# Designing a nanobody against SepF

The binder covers a patch of the Actinomycetes cell division protein SepF made up of a largely nonpolar helical face, a short loop and the neighbouring strands, with charged residues around the rim. The binder is a 125-residue nanobody (VHH). All structures and outcomes described here are computed predictions rather than measurements.

Target sequence: MVKTLHPQNYADVYHVGDYFRQGNSVLMDLSALPNAEARQLVDFAAGMVVARDGSMERVASKVFLLTHPKEDA

Starting nanobody: QVQLVESGGGSVQAGGSLRLSCAASGRTSSILFMAWFRQAPGKERENVAVIVLDGGATYYAESVKGRFTISRDNAKNTVYLQMNSLKPEDTAVYYCAASERSDDYVYSKNSFSYWGQGTQVTVSS

Folding the sequences together gives this model.
């Protein structure tokens, strides 16, 4: 399923990681964060998705979608 | 252009340790993360570990968690893979790879644009 999260600080990144590791897609809305903290969370999420063969894309100014690999034939 | 050079591969008995190094040179200021991949004969290349250079977040494949440690030396744009408690199934060619920060924030395993030549690791029983 898709879980929408609104991290309020960098420590909330662990919730993003937990939901993603459970197999969820995560919609990560960073609008509440200062730009420097938002960049740190983006970097964290990018490393996480590539390590788990997933993908990240920006869907709005400070909103990012994290997805797992699709089942391929 | 970014060049990656691996070193530290070799042969070791099961239970032993090796440390791999990957030095990055060239236009390294745009690199977001570096990673180690490995490919055993007849198998697909697989991610072993990833490190995000800014902030230092690390991620590991389940098969190596607790045994391998990825780390970096920011002053030299060098990453290391400390491999402990090696097993014969760790035998593979190990590749260093790097990904640049994307202007459009699209990231996947296909984001790794720079690859080293590979270094052989052989673990005998």
């Amino acid at each position: 399923m898709v879980k929408t999260l609104h991290p309020q600080n960098y420590a909330d990144v662990y919730h993003v990681g937990d939901y993603f590791r459970q197999g969820n897609s995560v919609l990560m809305d960073l609008s509440a964060l200062p730009n420097a903290e938002a960049r740190q969370l983006v970097d964290f999420a990018a490393g996480m998705v590539v390590a788990r063969d997933g993908s990240m894309e920006r869907v709005a100014s400070k909103v990012f979608l994290l997805t797992h690999p699709k089942e391929d034939a | 252009q970014v060049q990656l050079v691996e070193s530290g591969g070799g042969s070791v008995q099961a239970g032993g340790s090796l440390r791999l190094s990957c030095a990055a040179s060239g236009r390294t200021s745009s690199i977001l993360f570096m990673a180690w991949f490995r490919q055993a004969p007849g198998k697909e290349r697989e991610n072993v570990a990833v490190i995000v250079l800014d902030g230092g977040a690390t991620y590991y494949a389940e098969s190596v968690k607790g045994r391998f440690t990825i780390s970096r030396d920011n002053a030299k744009n060098t990453v290391y893979l400390q491999m402990n408690s090696l097993k014969p199934e760790d035998t593979a060619v190990y590749y260093c790879a790097a990904s640049e920060r994307s202007d459009d924030y699209v990231y996947s395993k296909n984001s790794f644009s720079y690859w080293g030549q590979g270094t052989q690791v052989t673990v005998s029983s």

Numbering is sequential along each chain and follows no antibody scheme. Residues belong to the binder unless marked as the target's. Each round is compared with the parent sequence, the best design so far, which stays the same unless mutations are said to be carried forward.

## Round 1: Y107V

Problem: What happens when valine replaces this CDR3 tyrosine?

Solution: Y107V is predicted to be severely damaging. Y107 rests against target A46 and M56, and its backbone hydrogen-bonds to that of M56. The variant has no reliable pose, suggesting that valine is too small to anchor the loop.

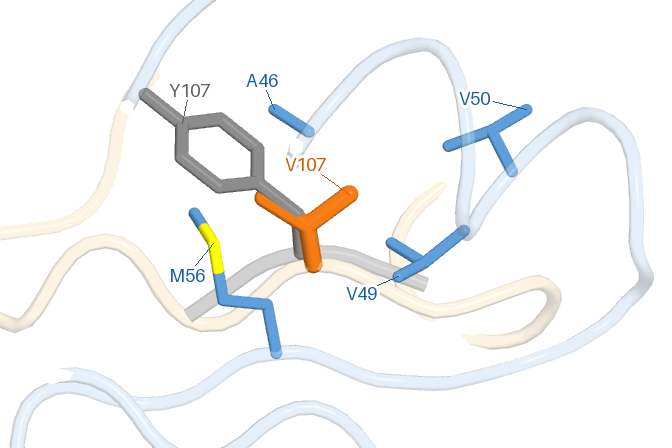
Y107V beside target A46, V49, V50 and M56, with the old side chain gray, the new one orange and target residues blue. Throughout, dashed lines are the polar contacts of just the one model drawn; the text follows the consensus of the predictions, so the two can differ.

## Round 2: F33Y/V52I/D103Y/D104R

Problem: How do changes across all three CDRs fare?

Solution: Together they are predicted to weaken binding greatly. In the parent sequence, F33 contacts target A46 and V50, and V52 contacts target D43, while D103 and D104 make little or no contact. No dependable pose emerges, and no single mutation can be blamed.

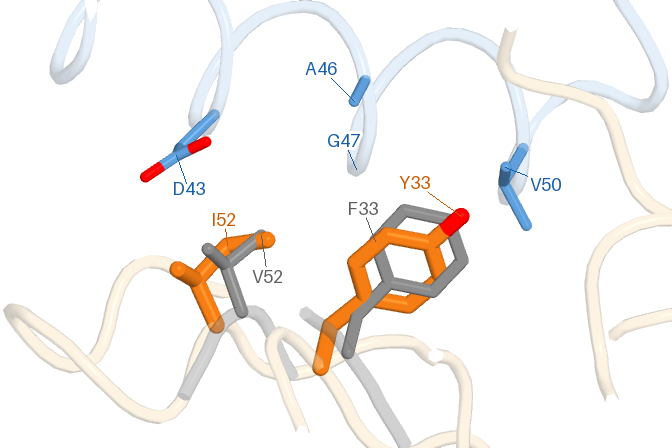
F33Y and V52I near target D43, A46, G47 and V50.

## Round 3: E100L

Problem: What does swapping a CDR3 acid for leucine do?

Solution: E100L is predicted to be tolerated, with no clear gain, and is not kept. Neither side chain touches the target consistently, which probably explains the indifference, although Y59 loses its packing against target F44.

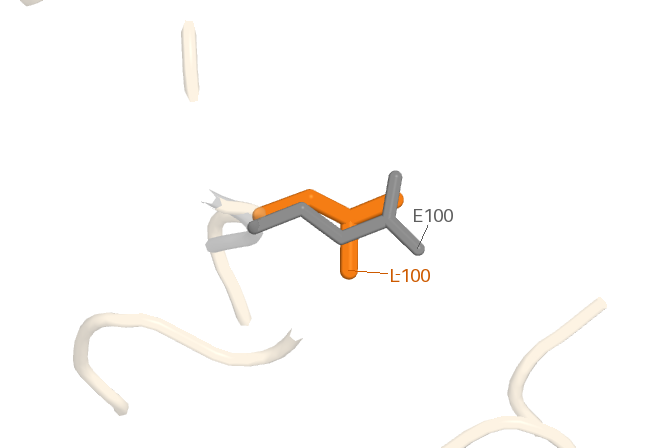
E100L, with no target residue close enough to draw.

## Round 4: F33M/V52P/D104Y/Y105R

Problem: What follows when two aromatics leave and another arrives alongside a proline?

Solution: The set is predicted to be highly damaging, and no trustworthy pose results. It removes the F33 ring from the target helix and the Y105 ring from target V42, R58 and F64. Proline may also distort CDR2, but these effects cannot be separated.

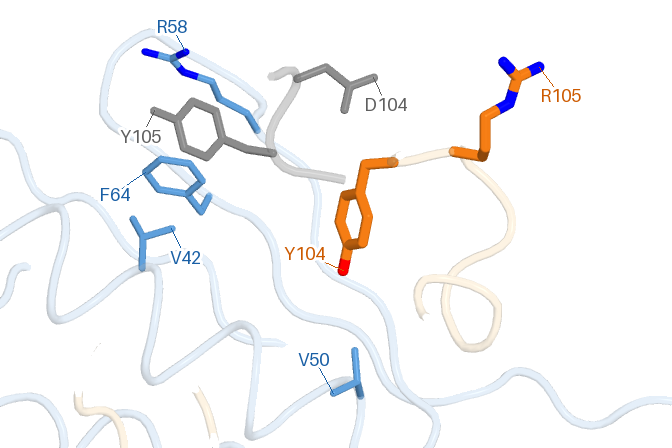
Y105R and D104Y laid onto the earlier design's pose, near target V42, V50, R58 and F64.

## Round 5: F33L/V52I/Y59F/K109R

Problem: What do four conservative swaps achieve?

Solution: They are predicted to strengthen binding, and all are carried forward. L33 contacts target A46 and G47 instead of A46 and V50. I52 reaches beyond target D43 to F44 and G47. F59 gives up the tyrosine's hydrogen bond to the target F44 backbone but still covers target F44, G47, M48 and A51. R109 preserves the salt bridge to target D53, and E62 gains one to target R52. A better nonpolar fit to the helix is plausible, though this round cannot assign credit.

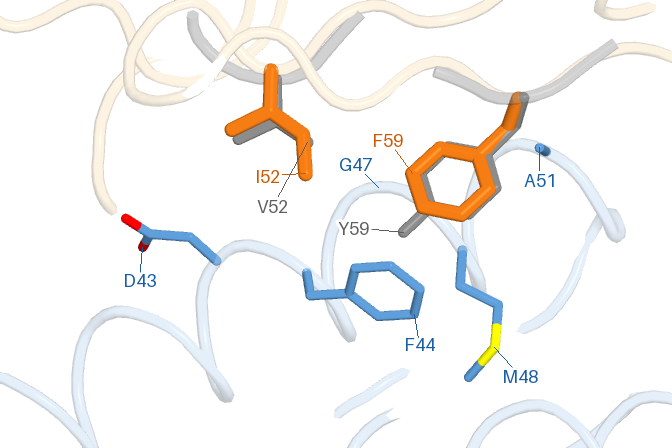
Y59F and V52I against target D43, F44, G47, M48 and A51.

## Round 6: I52T/F59Y/S99R/R109K

Problem: How do two reversions combine with a threonine and an arginine?

Solution: This combination is predicted to weaken binding. T52 only grazes the helix that I52 packed against. Y59 regains its hydrogen bond but loses packing on target F44, and E62's salt bridge disappears. K109 still pairs with target D53, and R99 finds no steady partner. Looser helix packing may be responsible.

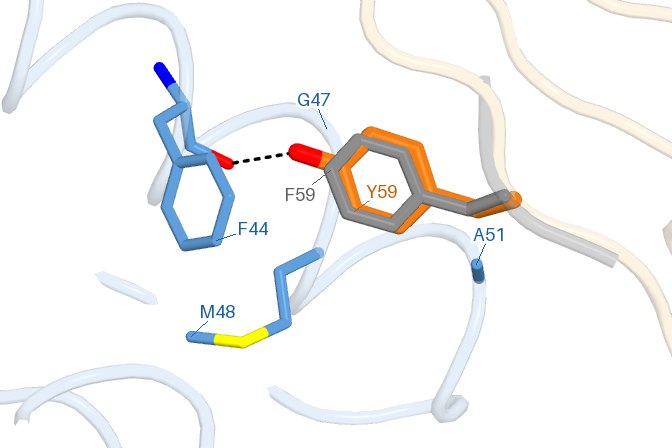
F59Y beside target F44, G47, M48 and A51.

## Round 7: F59Y/Y107F/S108G/R109G

Problem: What comes of two aromatic swaps and two CDR3 glycines?

Solution: The changes are predicted to be very damaging, leaving the pose uncertain. The glycines remove the side chains that met target S55 and D53, and may make the loop too flexible.

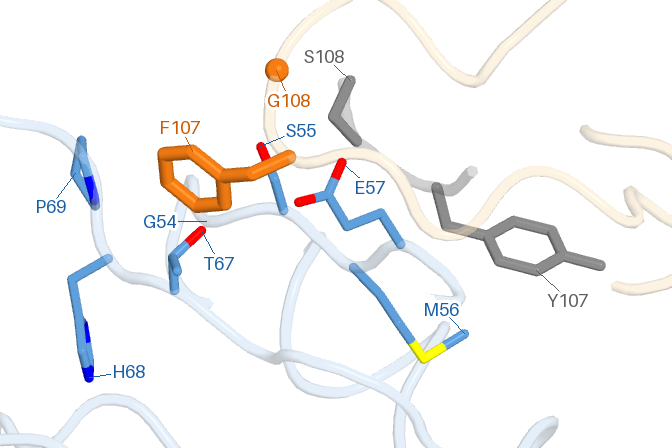
Y107F and S108G laid onto the earlier design's pose, near target G54, S55, M56 and E57.

## Round 8: F59Y

Problem: What does this CDR2 hydroxyl do by itself?

Solution: F59Y is predicted to weaken binding sharply. The hydrogen bond to the target F44 backbone returns, but packing on that residue goes, as does the bridge from E62 to target R52. A hydrogen bond need not repay the cost of burying a polar group.

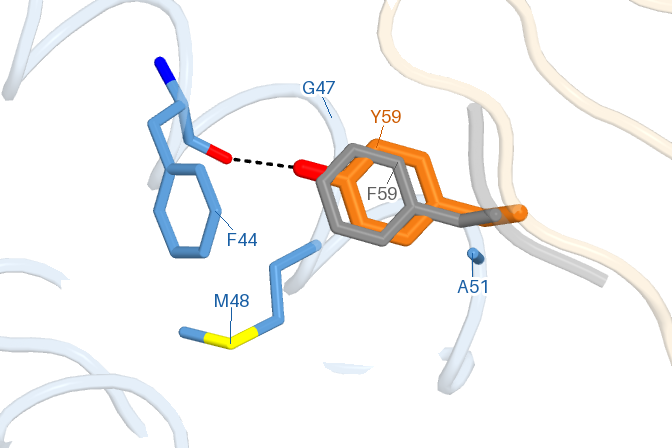
F59Y with target F44, G47, M48 and A51.

## Round 9: F112I

Problem: What is the effect of isoleucine in place of this CDR3 ring?

Solution: F112I is predicted to be advantageous and is carried forward. F112 packed against target V50, which I112 merely brushes. R109 now packs there and hydrogen-bonds to that residue's backbone, while framework N47 reaches target A51. Meanwhile, L33 and I52 lose some helix contacts. The smaller side chain may give R109 room to settle.

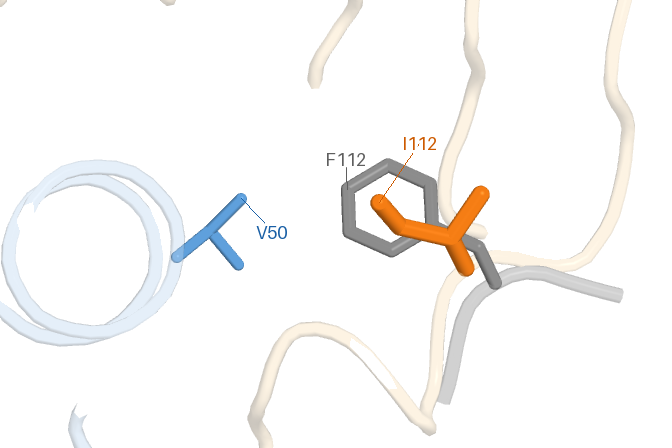
F112I next to target V50.

## Round 10: V50Y/Y105R/V106T/S108K

Problem: How does the binder respond to a CDR2 tyrosine and a more basic CDR3?

Solution: These mutations are predicted to be strongly damaging. The pose shifts, with Y50 taking over much of the helix surface that F59 covered. R105 lies near target R39 and R58, where repulsion is likely. T106 meets target E57, but K108 hardly touches target S55, against which the serine packed.

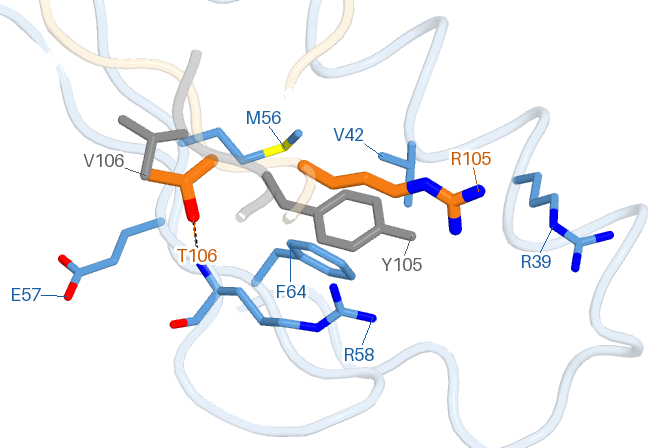
Y105R and V106T near target R39, V42, M56, E57, R58 and F64.

## Round 11: F59Y

Problem: How does this mutation behave with I112 present?

Solution: F59Y is predicted to weaken binding here too, though less severely. Y59 keeps the ring's packing and adds the hydrogen bond, while N47 loses target A51. The contacts explain little, but both isolated tests favor phenylalanine, perhaps because this mostly nonpolar patch accommodates a hydroxyl poorly.

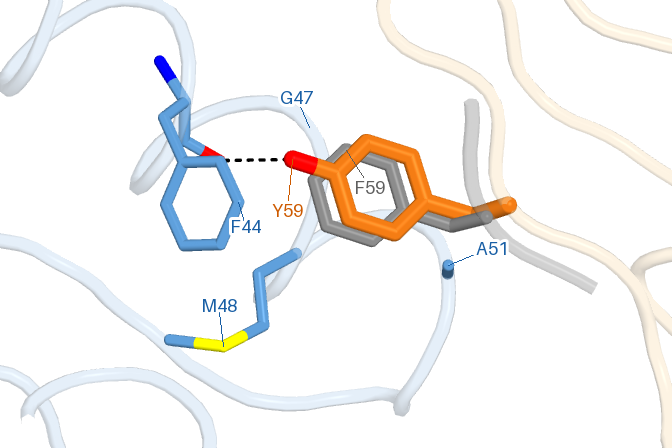
F59Y facing target F44, G47, M48 and A51.

## Round 12: F59Y/R101P/Y107F/R109G

Problem: What happens when both CDR3 arginines change along with two aromatics?

Solution: The variant is predicted to weaken binding drastically and has no reliable pose. It lacks the side chains that formed salt bridges to target D43 and D53, a plausible cause, although F59Y is also unfavorable alone.

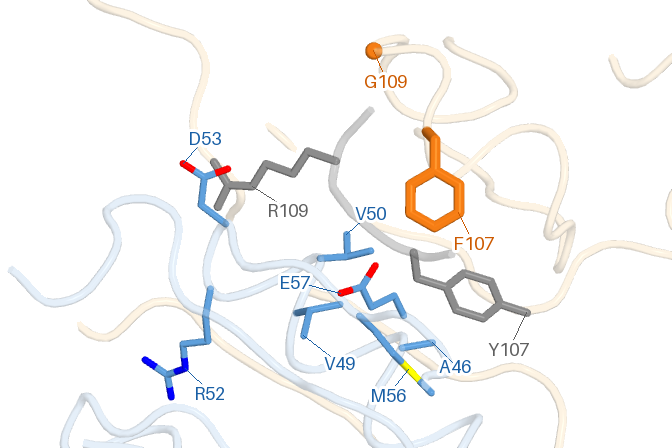
Y107F and R109G laid onto the earlier design's pose, near target A46, V49, V50, D53 and M56.

## Round 13: R101K/D104R/Y107F/S108Y

Problem: How do four substitutions confined to CDR3 fare?

Solution: They are predicted to be deeply damaging. K101 fails to keep the bridge to target D43, and R104, like the aspartate, only skims target R58. F107 loses the backbone pairing with target M56, Y108 makes only glancing contact, and R109 loses its hydrogen bonds to the target backbone. The loop appears to loosen as a whole.

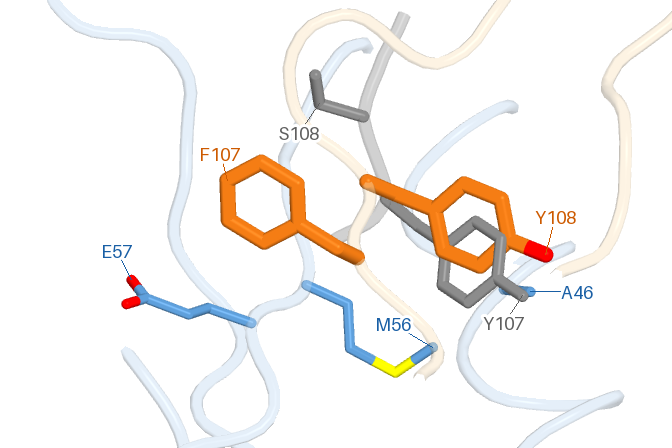
Y107F and S108Y near target A46, M56 and E57, with the old binder laid onto the new pose.

## Round 14: L32R/F59L/Y105I/R109H

Problem: What results from two aliphatic replacements, an arginine and a histidine?

Solution: Together they are predicted to weaken binding substantially. Position 32 moves from target D43 to A46. L59 no longer reaches target A51, I105 loses target V42 and F64, and H109 forfeits the bridge to target D53. Modest gains elsewhere on the helix apparently cannot compensate.

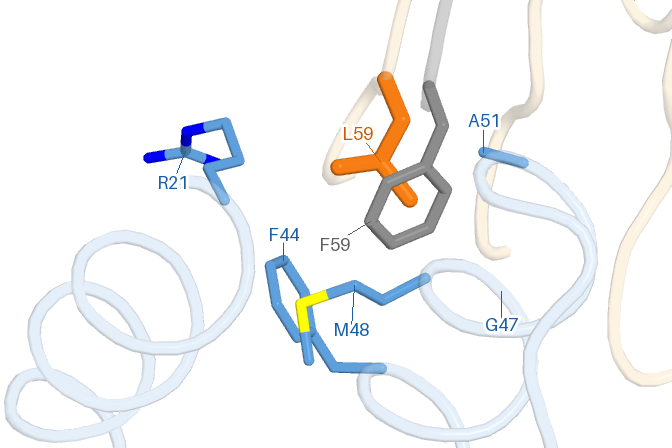
F59L near target R21, F44, G47, M48 and A51.

## Round 15: Y107W

Problem: What does a larger ring do at this CDR3 position?

Solution: Y107W is predicted to be damaging. W107 retains the tyrosine's contacts with target A46 and M56, but R109 loses its packing on target V50 and its hydrogen bonds to the backbone of target V50 and A51. The extra bulk may nudge the loop out of place.

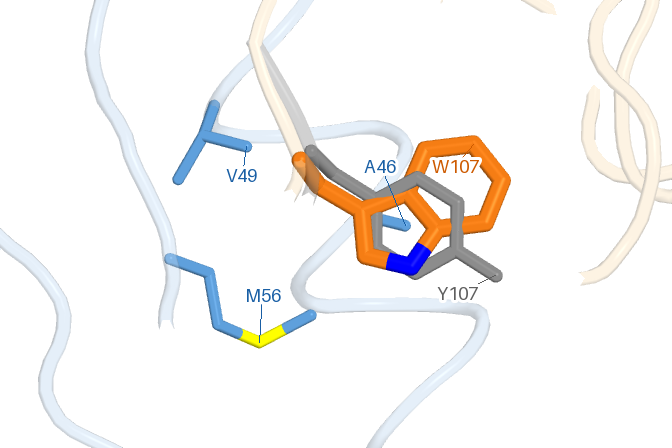
Y107W beside target A46, V49 and M56.

## Round 16: L33W/I52H/D104E/V106Y

Problem: How does the interface respond to four larger side chains?

Solution: The set is predicted to be severely damaging, with no credible pose. L33 and I52 lie close to the target helix, so rings there may crowd it. D104 and V106 had only marginal contacts, but no mutation is isolated.

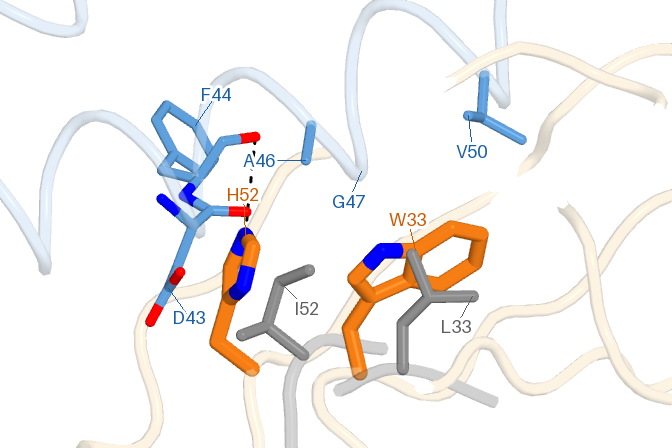
I52H and L33W near target D43, F44, A46, G47 and V50.

## Round 17: V106L

Problem: What does lengthening this CDR3 side chain do?

Solution: V106L is predicted to be tolerated, without clear benefit, and is not kept. V106 grazes target M56, whereas L106 packs against target E57, an acidic partner that probably offers leucine little.

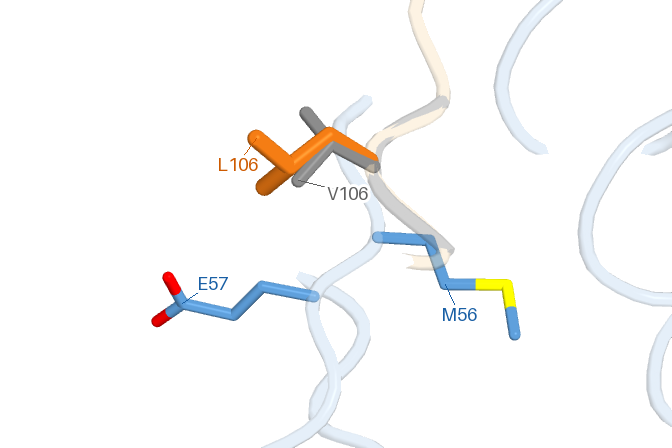
V106L beside target M56 and E57.

## The best design

The round 9 design, carrying F33L/V52I/Y59F/K109R/F112I, is the best overall. It is predicted to bind much more strongly than the starting nanobody, with moderate confidence in the modelled interface.

Final sequence: QVQLVESGGGSVQAGGSLRLSCAASGRTSSILLMAWFRQAPGKERENVAVIILDGGATFYAESVKGRFTISRDNAKNTVYLQMNSLKPEDTAVYYCAASERSDDYVYSRNSISYWGQGTQVTVSS

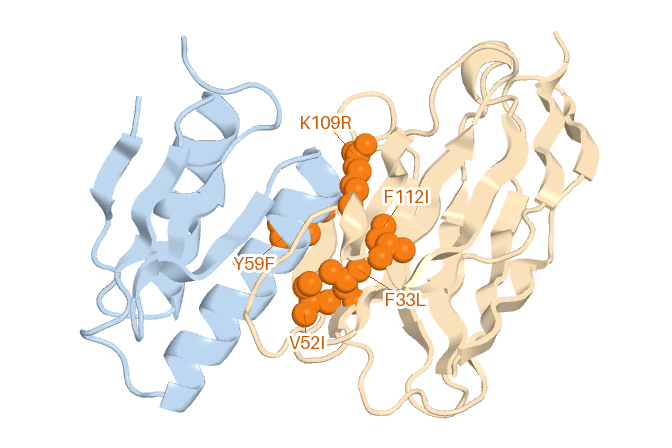
The final complex, with the target pale blue, the binder pale orange and side chains that differ from the start as orange spheres.

## What SepF wants from a binder

On the helix, the predictions favor phenylalanine over tyrosine at binder position 59, covering target F44, G47, M48 and A51. Aliphatic residues at 32, 33, 50 and 52 accompany it, though these were changed only in groups.

Toward the strands, they favor tyrosine at 107, packed against target A46 and M56 and paired with the M56 backbone. Valine seems too small there and tryptophan too large. Y105 covers target V42, R58 and F64, and S108 meets target S55.

At the rim, the best design pairs R101 with target D43 and R109 with target D53. Isoleucine is favored over phenylalanine at 112, apparently letting R109 reach the helix backbone. Leucine at 100 or 106 makes little difference.

On the weaker evidence of grouped mutations, the predictions argue against bulky rings at 50 and 52, tryptophan at 33, positive charge at 105, and glycine or proline at the contacting positions of CDR3.